The target is a DUF1902 domain-containing protein from the Burkholderia cepacia complex. The site considered here spans several strands, their adjoining loops and a helical surface.

Target sequence, which may be one domain of the protein: MGHDRASLVKVTIKREDGMLFAKSADLEGLFVCAATNEQLSKRLMQAIAKLASFTSGVEVRVDPVLEGGATASDRPIDKFIVHYAAA

The starting design is a 90-residue minibinder: SLEDEVKELIKELLKKPKLSTDEVLDKFAEILKELMKKFKDVTIDEVLKLMAKAFKEVAKERGIIRFSEIEVYEDDDGTPFVVLFILNED

Predicted starting complex, target first:
Amino acid sequence: MGHDRASLVKVTIKREDGMLFAKSADLEGLFVCAATNEQLSKRLMQAIAKLASFTSGVEVRVDPVLEGGATASDRPIDKFIVHYAAA
Amino acid sequence: SLEDEVKELIKELLKKPKLSTDEVLDKFAEILKELMKKFKDVTIDEVLKLMAKAFKEVAKERGIIRFSEIEVYEDDDGTPFVVLFILNED
């Protein structure tokens, strides 16, 4: 466990014309675009880490929430745990 | 050119002075989609960089102070992403 604080970030993802667009009410100003689920998930982790670190002023680590079962292959990752370092 | 088209579309986006963050992001997505259909040899990342640049330039030209920061970051492999900080009116 070694984290001082963690929060859940939920991401809204829309697919249109072969492009994926992501934003989040939990991290205002987050905007990520990608062509594939895998690329989107990678970019989201990086973008969430940078935005959360920028707004909080501390380093963060971001882990995806993997929902089990048959849904993972058809859905991009849309939930992330953000772990904030102690200030 | 692509850059001129991007700037024109961003100018249209910023005609409305009281867009919420959600509305700005939705319009960003619409503009990106439109440009990707029109210009076949461009990548999403190239267009995003130009859109962020144009957004900052147009906001500065029009004296729009509701946006405190608009940042384009690149990850270690050069993939850009955009962070928009939008302040409400004073």
């Amino acid at each position: 466990m070694g984290h001082d604080r963690a929060s859940l970030v939920k991401v809204t993802i829309k697919r249109e014309d072969g492009m994926l667009f992501a934003k989040s009410a939990d991290l205002e100003g987050l905007f990520v675009c990608a062509a594939t689920n895998e690329q989107l998930s990678k970019r989201l982790m990086q973008a969430i880490a940078k935005l959360a670190s920028f707004t909080s002023g501390v380093e963060v680590r971001v882990d995806p929430v993997l929902e089990g079962g048959a849904t993972a292959s058809d859905r991009p990752i849309d939930k992330f745990i953000v772990h904030y370092a102690a200030a | 050119s692509l850059e001129d088209e991007v700037k024109e579309l961003i100018k249209e986006l910023l005609k409305k002075p009281k867009l919420s963050t959600d509305e700005v992001l939705d319009k960003f997505a619409e503009i990106l989609k439109e440009l990707m259909k029109k210009f076949k040899d461009v990548t999403i990342d190239e267009v995003l960089k130009l859109m962020a640049k144009a957004f900052k330039e147009v906001a500065k030209e029009r004296g729009i102070i509701r946006f405190s920061e608009i940042e384009v970051y690149e990850d270690d492999d050069g993939t850009p992403f955009v962070v928009l900080f939008i302040l409400n009116e004073d």

All structures and binding effects described here are computed, and none is measured. Each mutant is made from the best design so far and compared with it. Edits are always in the binder.

## Mutant 1: L32Y

Compared with the starting design, L32Y produces looser predicted binding. In helix 2, L32 rests against target F21 and C33, whereas the tyrosine mutant cannot be placed reliably on the target. The larger ring probably fits this hydrophobic patch poorly. Leucine stays.

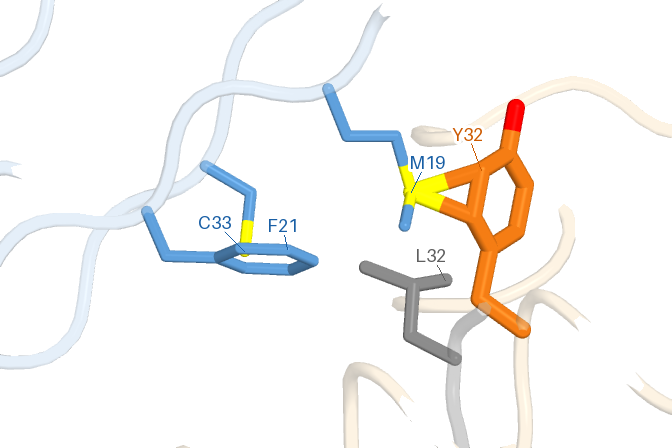
L32Y, with the old side chain in gray, the new one in orange and target M19, F21 and C33 in blue. In every panel, a dashed line is a polar contact in that particular model; only those that persist from model to model count as bonds in the text.

## Mutant 2: K37N+F81D

Between the starting design and the K37N+F81D mutant, the better predicted binder is the starting design. K37 in helix 2 forms a salt bridge with target D17, and F81 in strand 2 lies against target Q46. The mutant has no dependable binding mode. Either the lost positive charge or the replacement of a hydrophobic ring by a carboxylate could be responsible, and neither edit is kept.

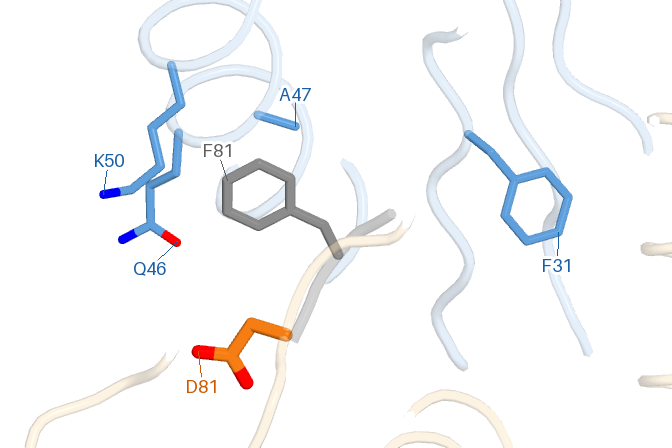
F81D near target F31, Q46, A47 and K50, with the mutant laid onto the earlier design's pose.

## Mutant 3: A29E+L84A

A29E+L84A raises predicted affinity. In helix 2, E29 keeps alanine's contacts with target F21 and F31 and adds salt bridges to target K14 and K23, although it sits near the like-charged target E16. In strand 2, L84 grazes target G29, and A84 grazes both G29 and F31. Binder V83 gains contact with target A47, while binder D22 loses its bridge to K23. The new charge pairs are a plausible cause, but the edits are not tested separately. Both are carried forward.

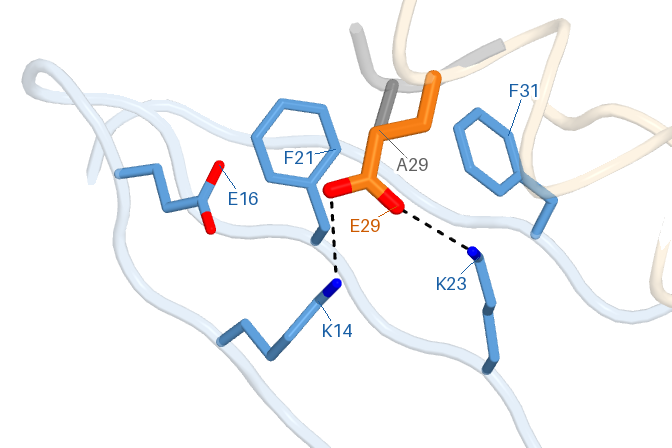
A29E with target K14, E16, F21, K23 and F31.

## Mutant 4: L48W

With L48W, affinity for the target is expected to increase. L48 in helix 3 contacts target C33, and tryptophan extends that contact to target F31. Binder L32 now also meets F31. The broad indole probably fills space that leucine leaves open on this hydrophobic surface. L48W is carried forward.

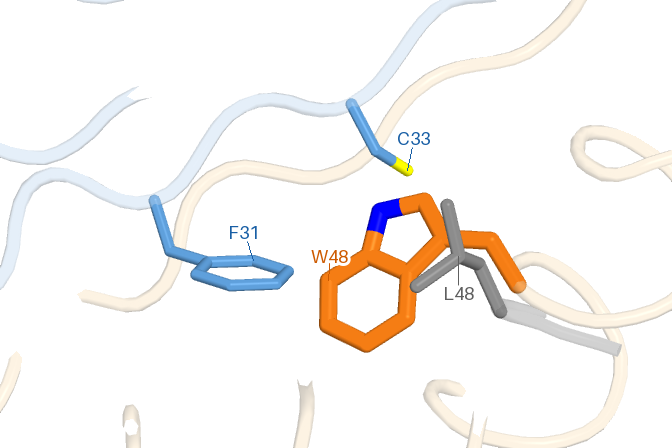
L48W with target F31 and C33.

## Mutant 5: K33F+D75E

The computed result for K33F+D75E is much weaker binding. K33 in helix 2 forms a salt bridge with target E16 and lies along target M19 and F21, despite the nearby positive charge of target K14. D75, in a binder loop, pairs with target R43. The mutant's position on the target is uncertain. Because D75E preserves charge, losing the lysine seems the likelier cause, though this is not isolated. Both edits are dropped.

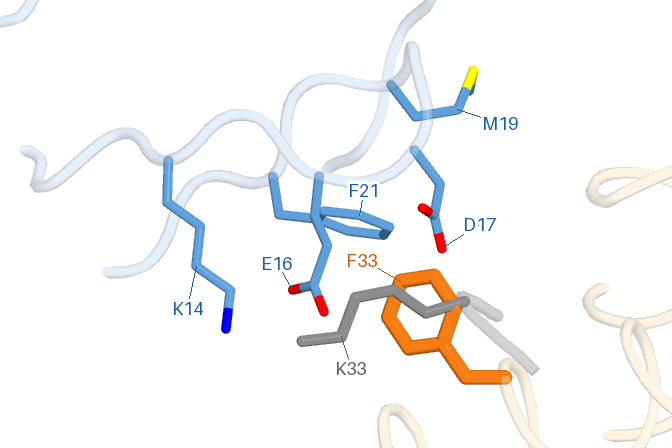
K33F with target K14, E16, D17, M19 and F21.

## Mutant 6: V82I

The binder with V82I is predicted to underperform the best design so far. Both side chains only brush target F31 from strand 2. Binder D76 gains a hydrogen bond to target Q46, and binder F81 and V83 gain contacts with target A47 and L51, respectively, while binder L32 loses contact with F31. These mixed changes do not clearly explain the result. Valine stays.

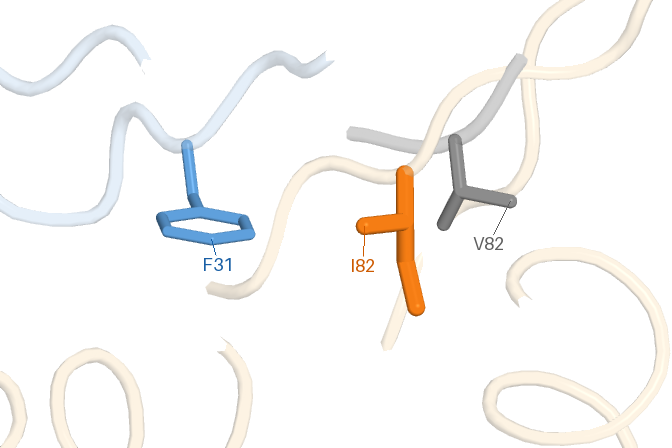
V82I with target F31.

## Mutant 7: L32I+R66K

Compared with the best design so far, L32I+R66K produces tighter modelled binding. Like leucine, I32 contacts target F21 and F31, and binder I44 now reaches F21 too. Loop position 66 makes no lasting contact as either residue. A subtly better fit of the β-branched isoleucine is plausible, but a contribution from R66K cannot be excluded. Both edits are carried forward.

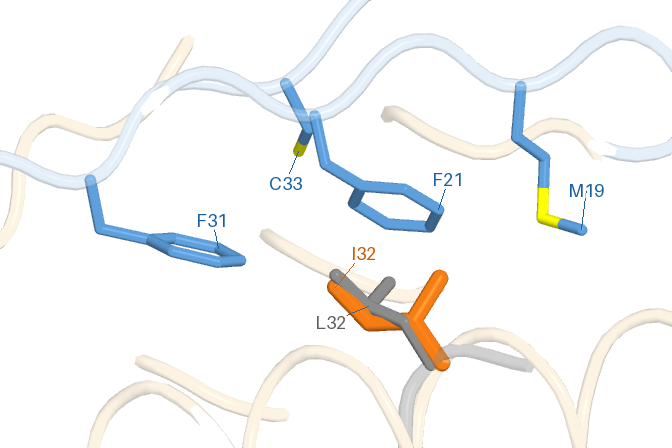
L32I with target M19, F21, F31 and C33.

## Mutant 8: E29R+F85D

Between the E29R+F85D mutant and the best design so far, the latter is by far the better predicted binder. E29 pairs with target K14 and K23 and touches F21, while F85 in strand 2 lies against target K50 and L51. No reliable complex emerges for the mutant. Arginine may be repelled by K14 and K23, and aspartate would put a charge in place of a nonpolar contact, so either could do harm. Neither is kept.

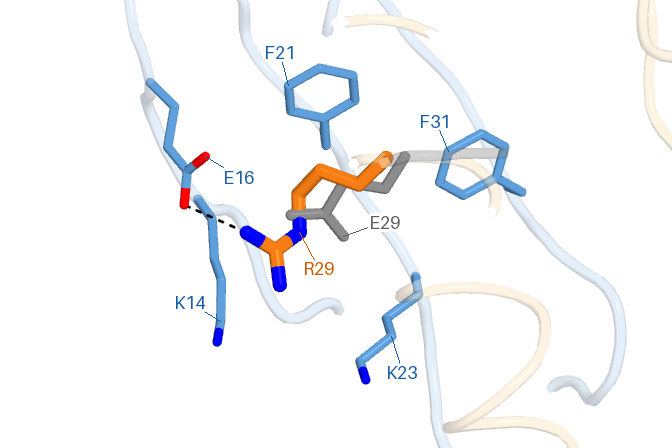
E29R with target K14, E16, F21, K23 and F31.

## Mutant 9: A84W+N88K

A84W+N88K leaves predicted affinity about unchanged. Despite its size, W84 only skims target G29, L30 and F31, as alanine does, which suggests that this position is not tightly enclosed by the target. Loop position 88 has no persistent contact before or after, and binder F85 loses contact with target K50. The edits are not adopted.

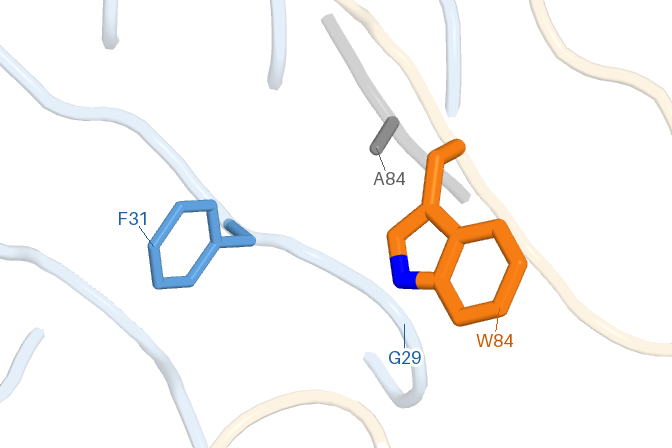
A84W with target G29 and F31.

## Mutant 10: E69D

With E69D, affinity is expected to stay about level. In strand 1, E69 makes glancing contact with target F54, and the shorter aspartate sits more firmly against it. Elsewhere, binder K33 comes near the like-charged target K14, and binder D76 loses a salt bridge with target K42. These shifts may be minor or may cancel. E69 stays.

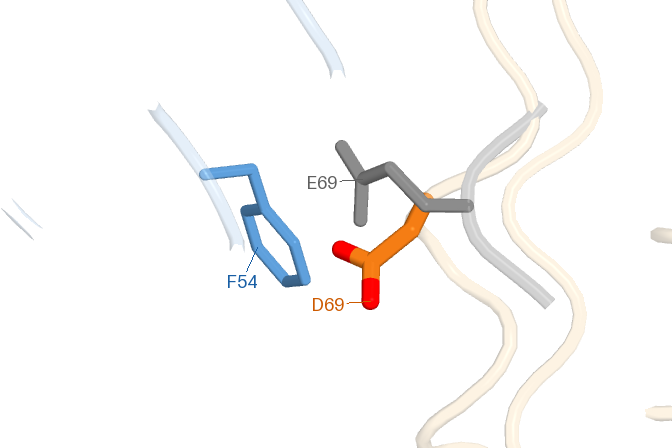
E69D with target F54.

## Mutant 11: E69K+V82P

The computed result for E69K+V82P is essentially unaltered binding. K69 lies against target F54 more fully than glutamate does, and P82, like valine, only brushes target F31. Binder D76 trades its bridge with target K42 for a hydrogen bond to target Q46. Charge at position 69 seems to matter little, consistent with its uncharged partner. Neither edit is adopted.

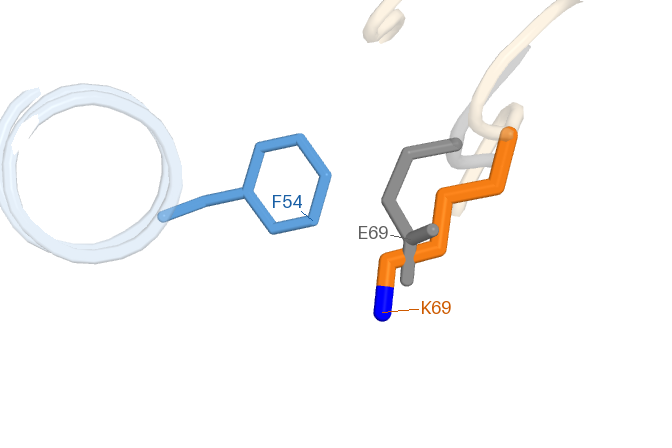
E69K with target F54.

## Mutant 12: D45S

The binder with D45S is predicted to fall far short of the best design so far. D45 in helix 3 forms a salt bridge with target R43, and the serine mutant has no well-defined placement. A short, neutral hydroxyl side chain probably cannot replace a carboxylate opposite the guanidinium group. D45 stays.

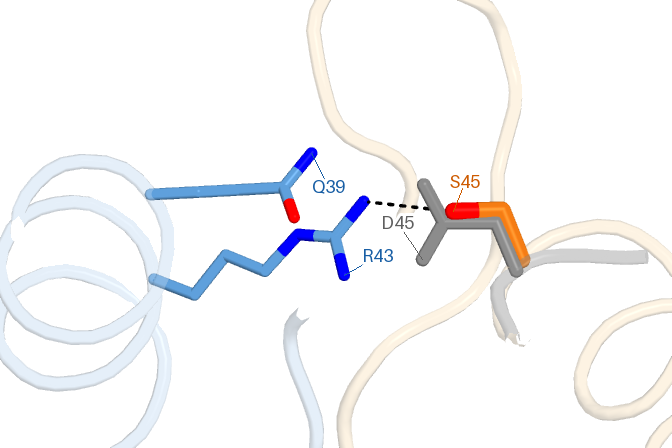
D45S with target Q39 and R43.

## Mutant 13: M36E

Compared with the best design so far, M36E produces much looser predicted binding. M36 in helix 2 rests on target M19, and the mutant cannot be positioned with confidence. Glutamate likely spoils this nonpolar contact and may also be repelled by target D17 nearby. Methionine stays.

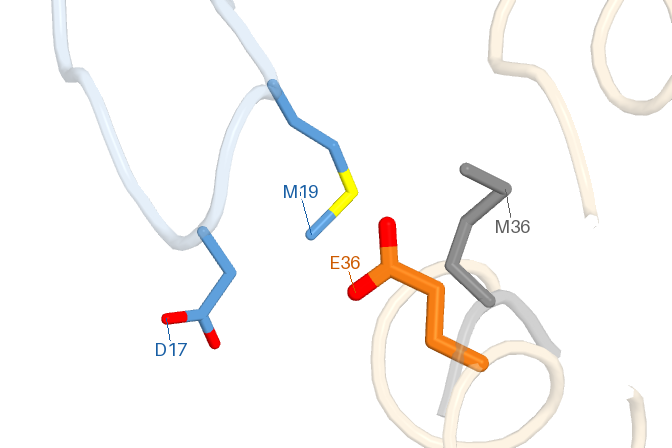
M36E near target D17 and M19, with the mutant laid onto the earlier design's pose.

## Mutant 14: F28Y+D45L

Between the best design so far and the F28Y+D45L mutant, the former is the much better predicted binder. F28 in helix 2 contacts target F31, and D45 pairs with target R43; the mutant's contacts are unresolved. Leucine cannot form that salt bridge, which, given D45S, could be enough to explain the loss. The effect of F28Y alone is unknown. Both edits are dropped.

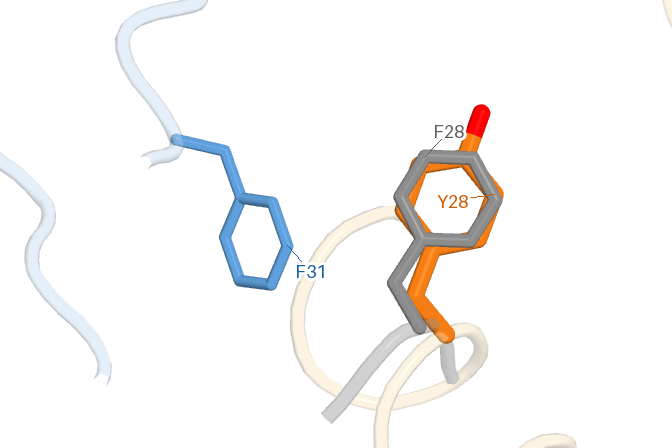
F28Y with target F31.

## Mutant 15: D45T

D45T sharply lowers predicted affinity. Threonine removes the charge that pairs with target R43, and no trustworthy bound arrangement is found. As with serine, a hydroxyl appears to be no substitute for the carboxylate. Aspartate is retained.

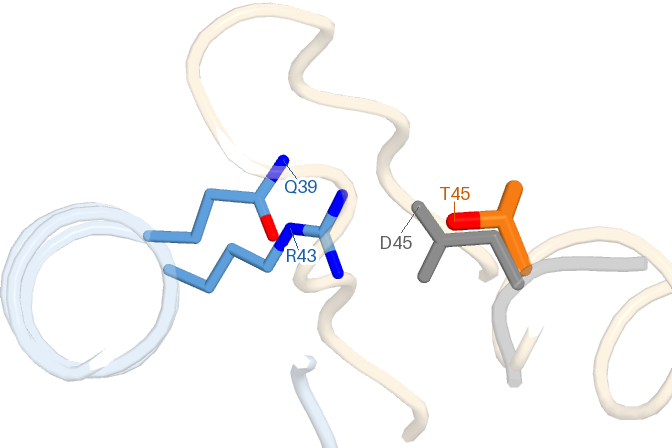
D45T near target Q39 and R43, with the mutant laid onto the earlier design's pose.

## Mutant 16: D26V

With D26V, affinity is expected to remain about the same. D26 in helix 2 forms a salt bridge with target K23, which valine scarcely reaches. Binder A84 and F85 settle against target F31 and A47, respectively. The bridge may be dispensable because binder E29 also pairs with K23, or the added packing may compensate. D26V is not adopted.

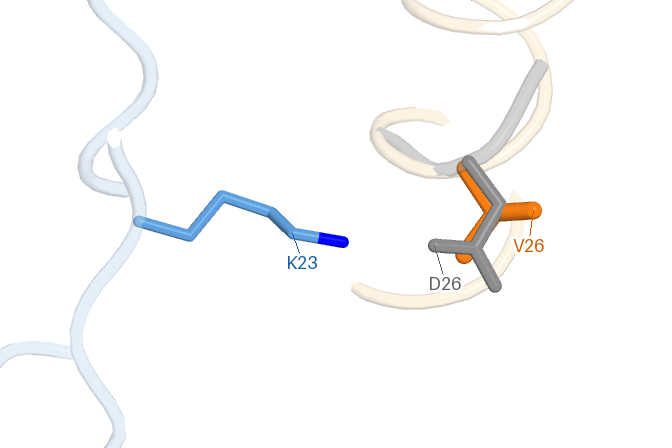
D26V with target K23.

## Mutant 17: I32F

The computed result for I32F is much weaker binding. I32 sits against target F21 and F31, whereas the mutant lacks a credible binding mode. Together with L32Y, this suggests that the bulk or shape of an aromatic ring is the problem here, with or without a hydroxyl. Isoleucine stays.

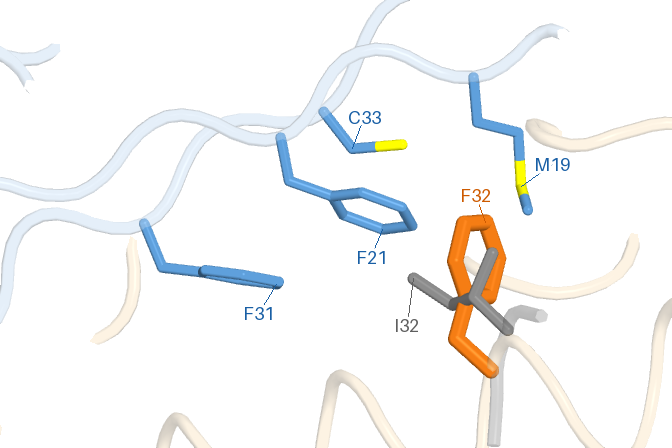
I32F with target M19, F21, F31 and C33.

## Mutant 18: F81I

The binder with F81I is predicted to outbind the best design so far by a wide margin. F81 lies against target R43 and Q46, while I81 contacts Q46 and A47. Binder E29 and I32 gain contacts with target F31 and C33, respectively. Against this, binder D75 and D76 lose their bridges to target R43 and K42, binder V83 leaves A47, and binder K33 approaches the like-charged target K14. The smaller hydrophobic side chain may seat better on the target helix and allow closer packing elsewhere. F81I is kept.

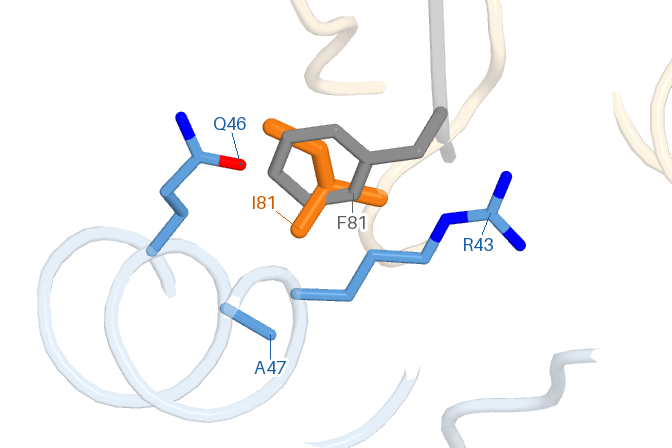
F81I near target R43, Q46 and A47, with the old binder laid onto the new pose.

## Final design and interface preferences

The best design overall carries A29E+L32I+L48W+R66K+F81I+L84A. It is predicted to bind far better than the starting design, and its interface is modelled with confidence.

Final sequence: SLEDEVKELIKELLKKPKLSTDEVLDKFEEIIKELMKKFKDVTIDEVWKLMAKAFKEVAKERGIIKFSEIEVYEDDDGTPIVVAFILNED

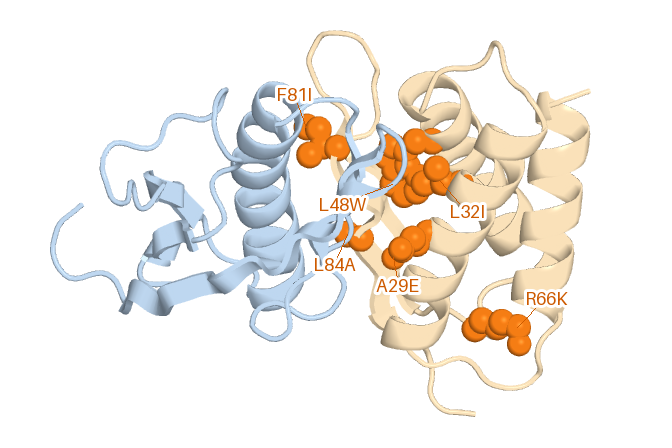
The final complex, with the target in pale blue, the binder in pale orange and side chains that differ from the start as orange spheres.

The predictions favor a hydrophobic surface over target M19, F21, F31 and C33, supplied by binder L25, F28, I32, M36, I44 and W48. The preferred shape depends on position. Tryptophan is favored over leucine at 48, an aliphatic side chain over an aromatic one at 32, and methionine over glutamate at 36.

Around this surface, they favor complementary charges. The clearest case is binder D45 opposite target R43. Binder E29 opposite target K14 and K23, and binder K33 opposite target E16, are also supported, though only by paired edits. Not every salt bridge is needed, since that of binder D26 can go with little predicted effect.

Against the target's helical surface, the predictions favor a compact hydrophobic residue, isoleucine, at binder position 81, beside target Q46 and A47. Binder E69, E71, Y73, A84 and I86 surround target F54, with positions 69 and 84 appearing tolerant of substitution in the backgrounds tested.

The binder changes that the predictions most directly advise against are aromatic rings at 32, glutamate at 36, neutral residues at 45 and isoleucine at 82. Paired edits also suggest avoiding arginine at 29, phenylalanine at 33 and aspartate at 81 or 85.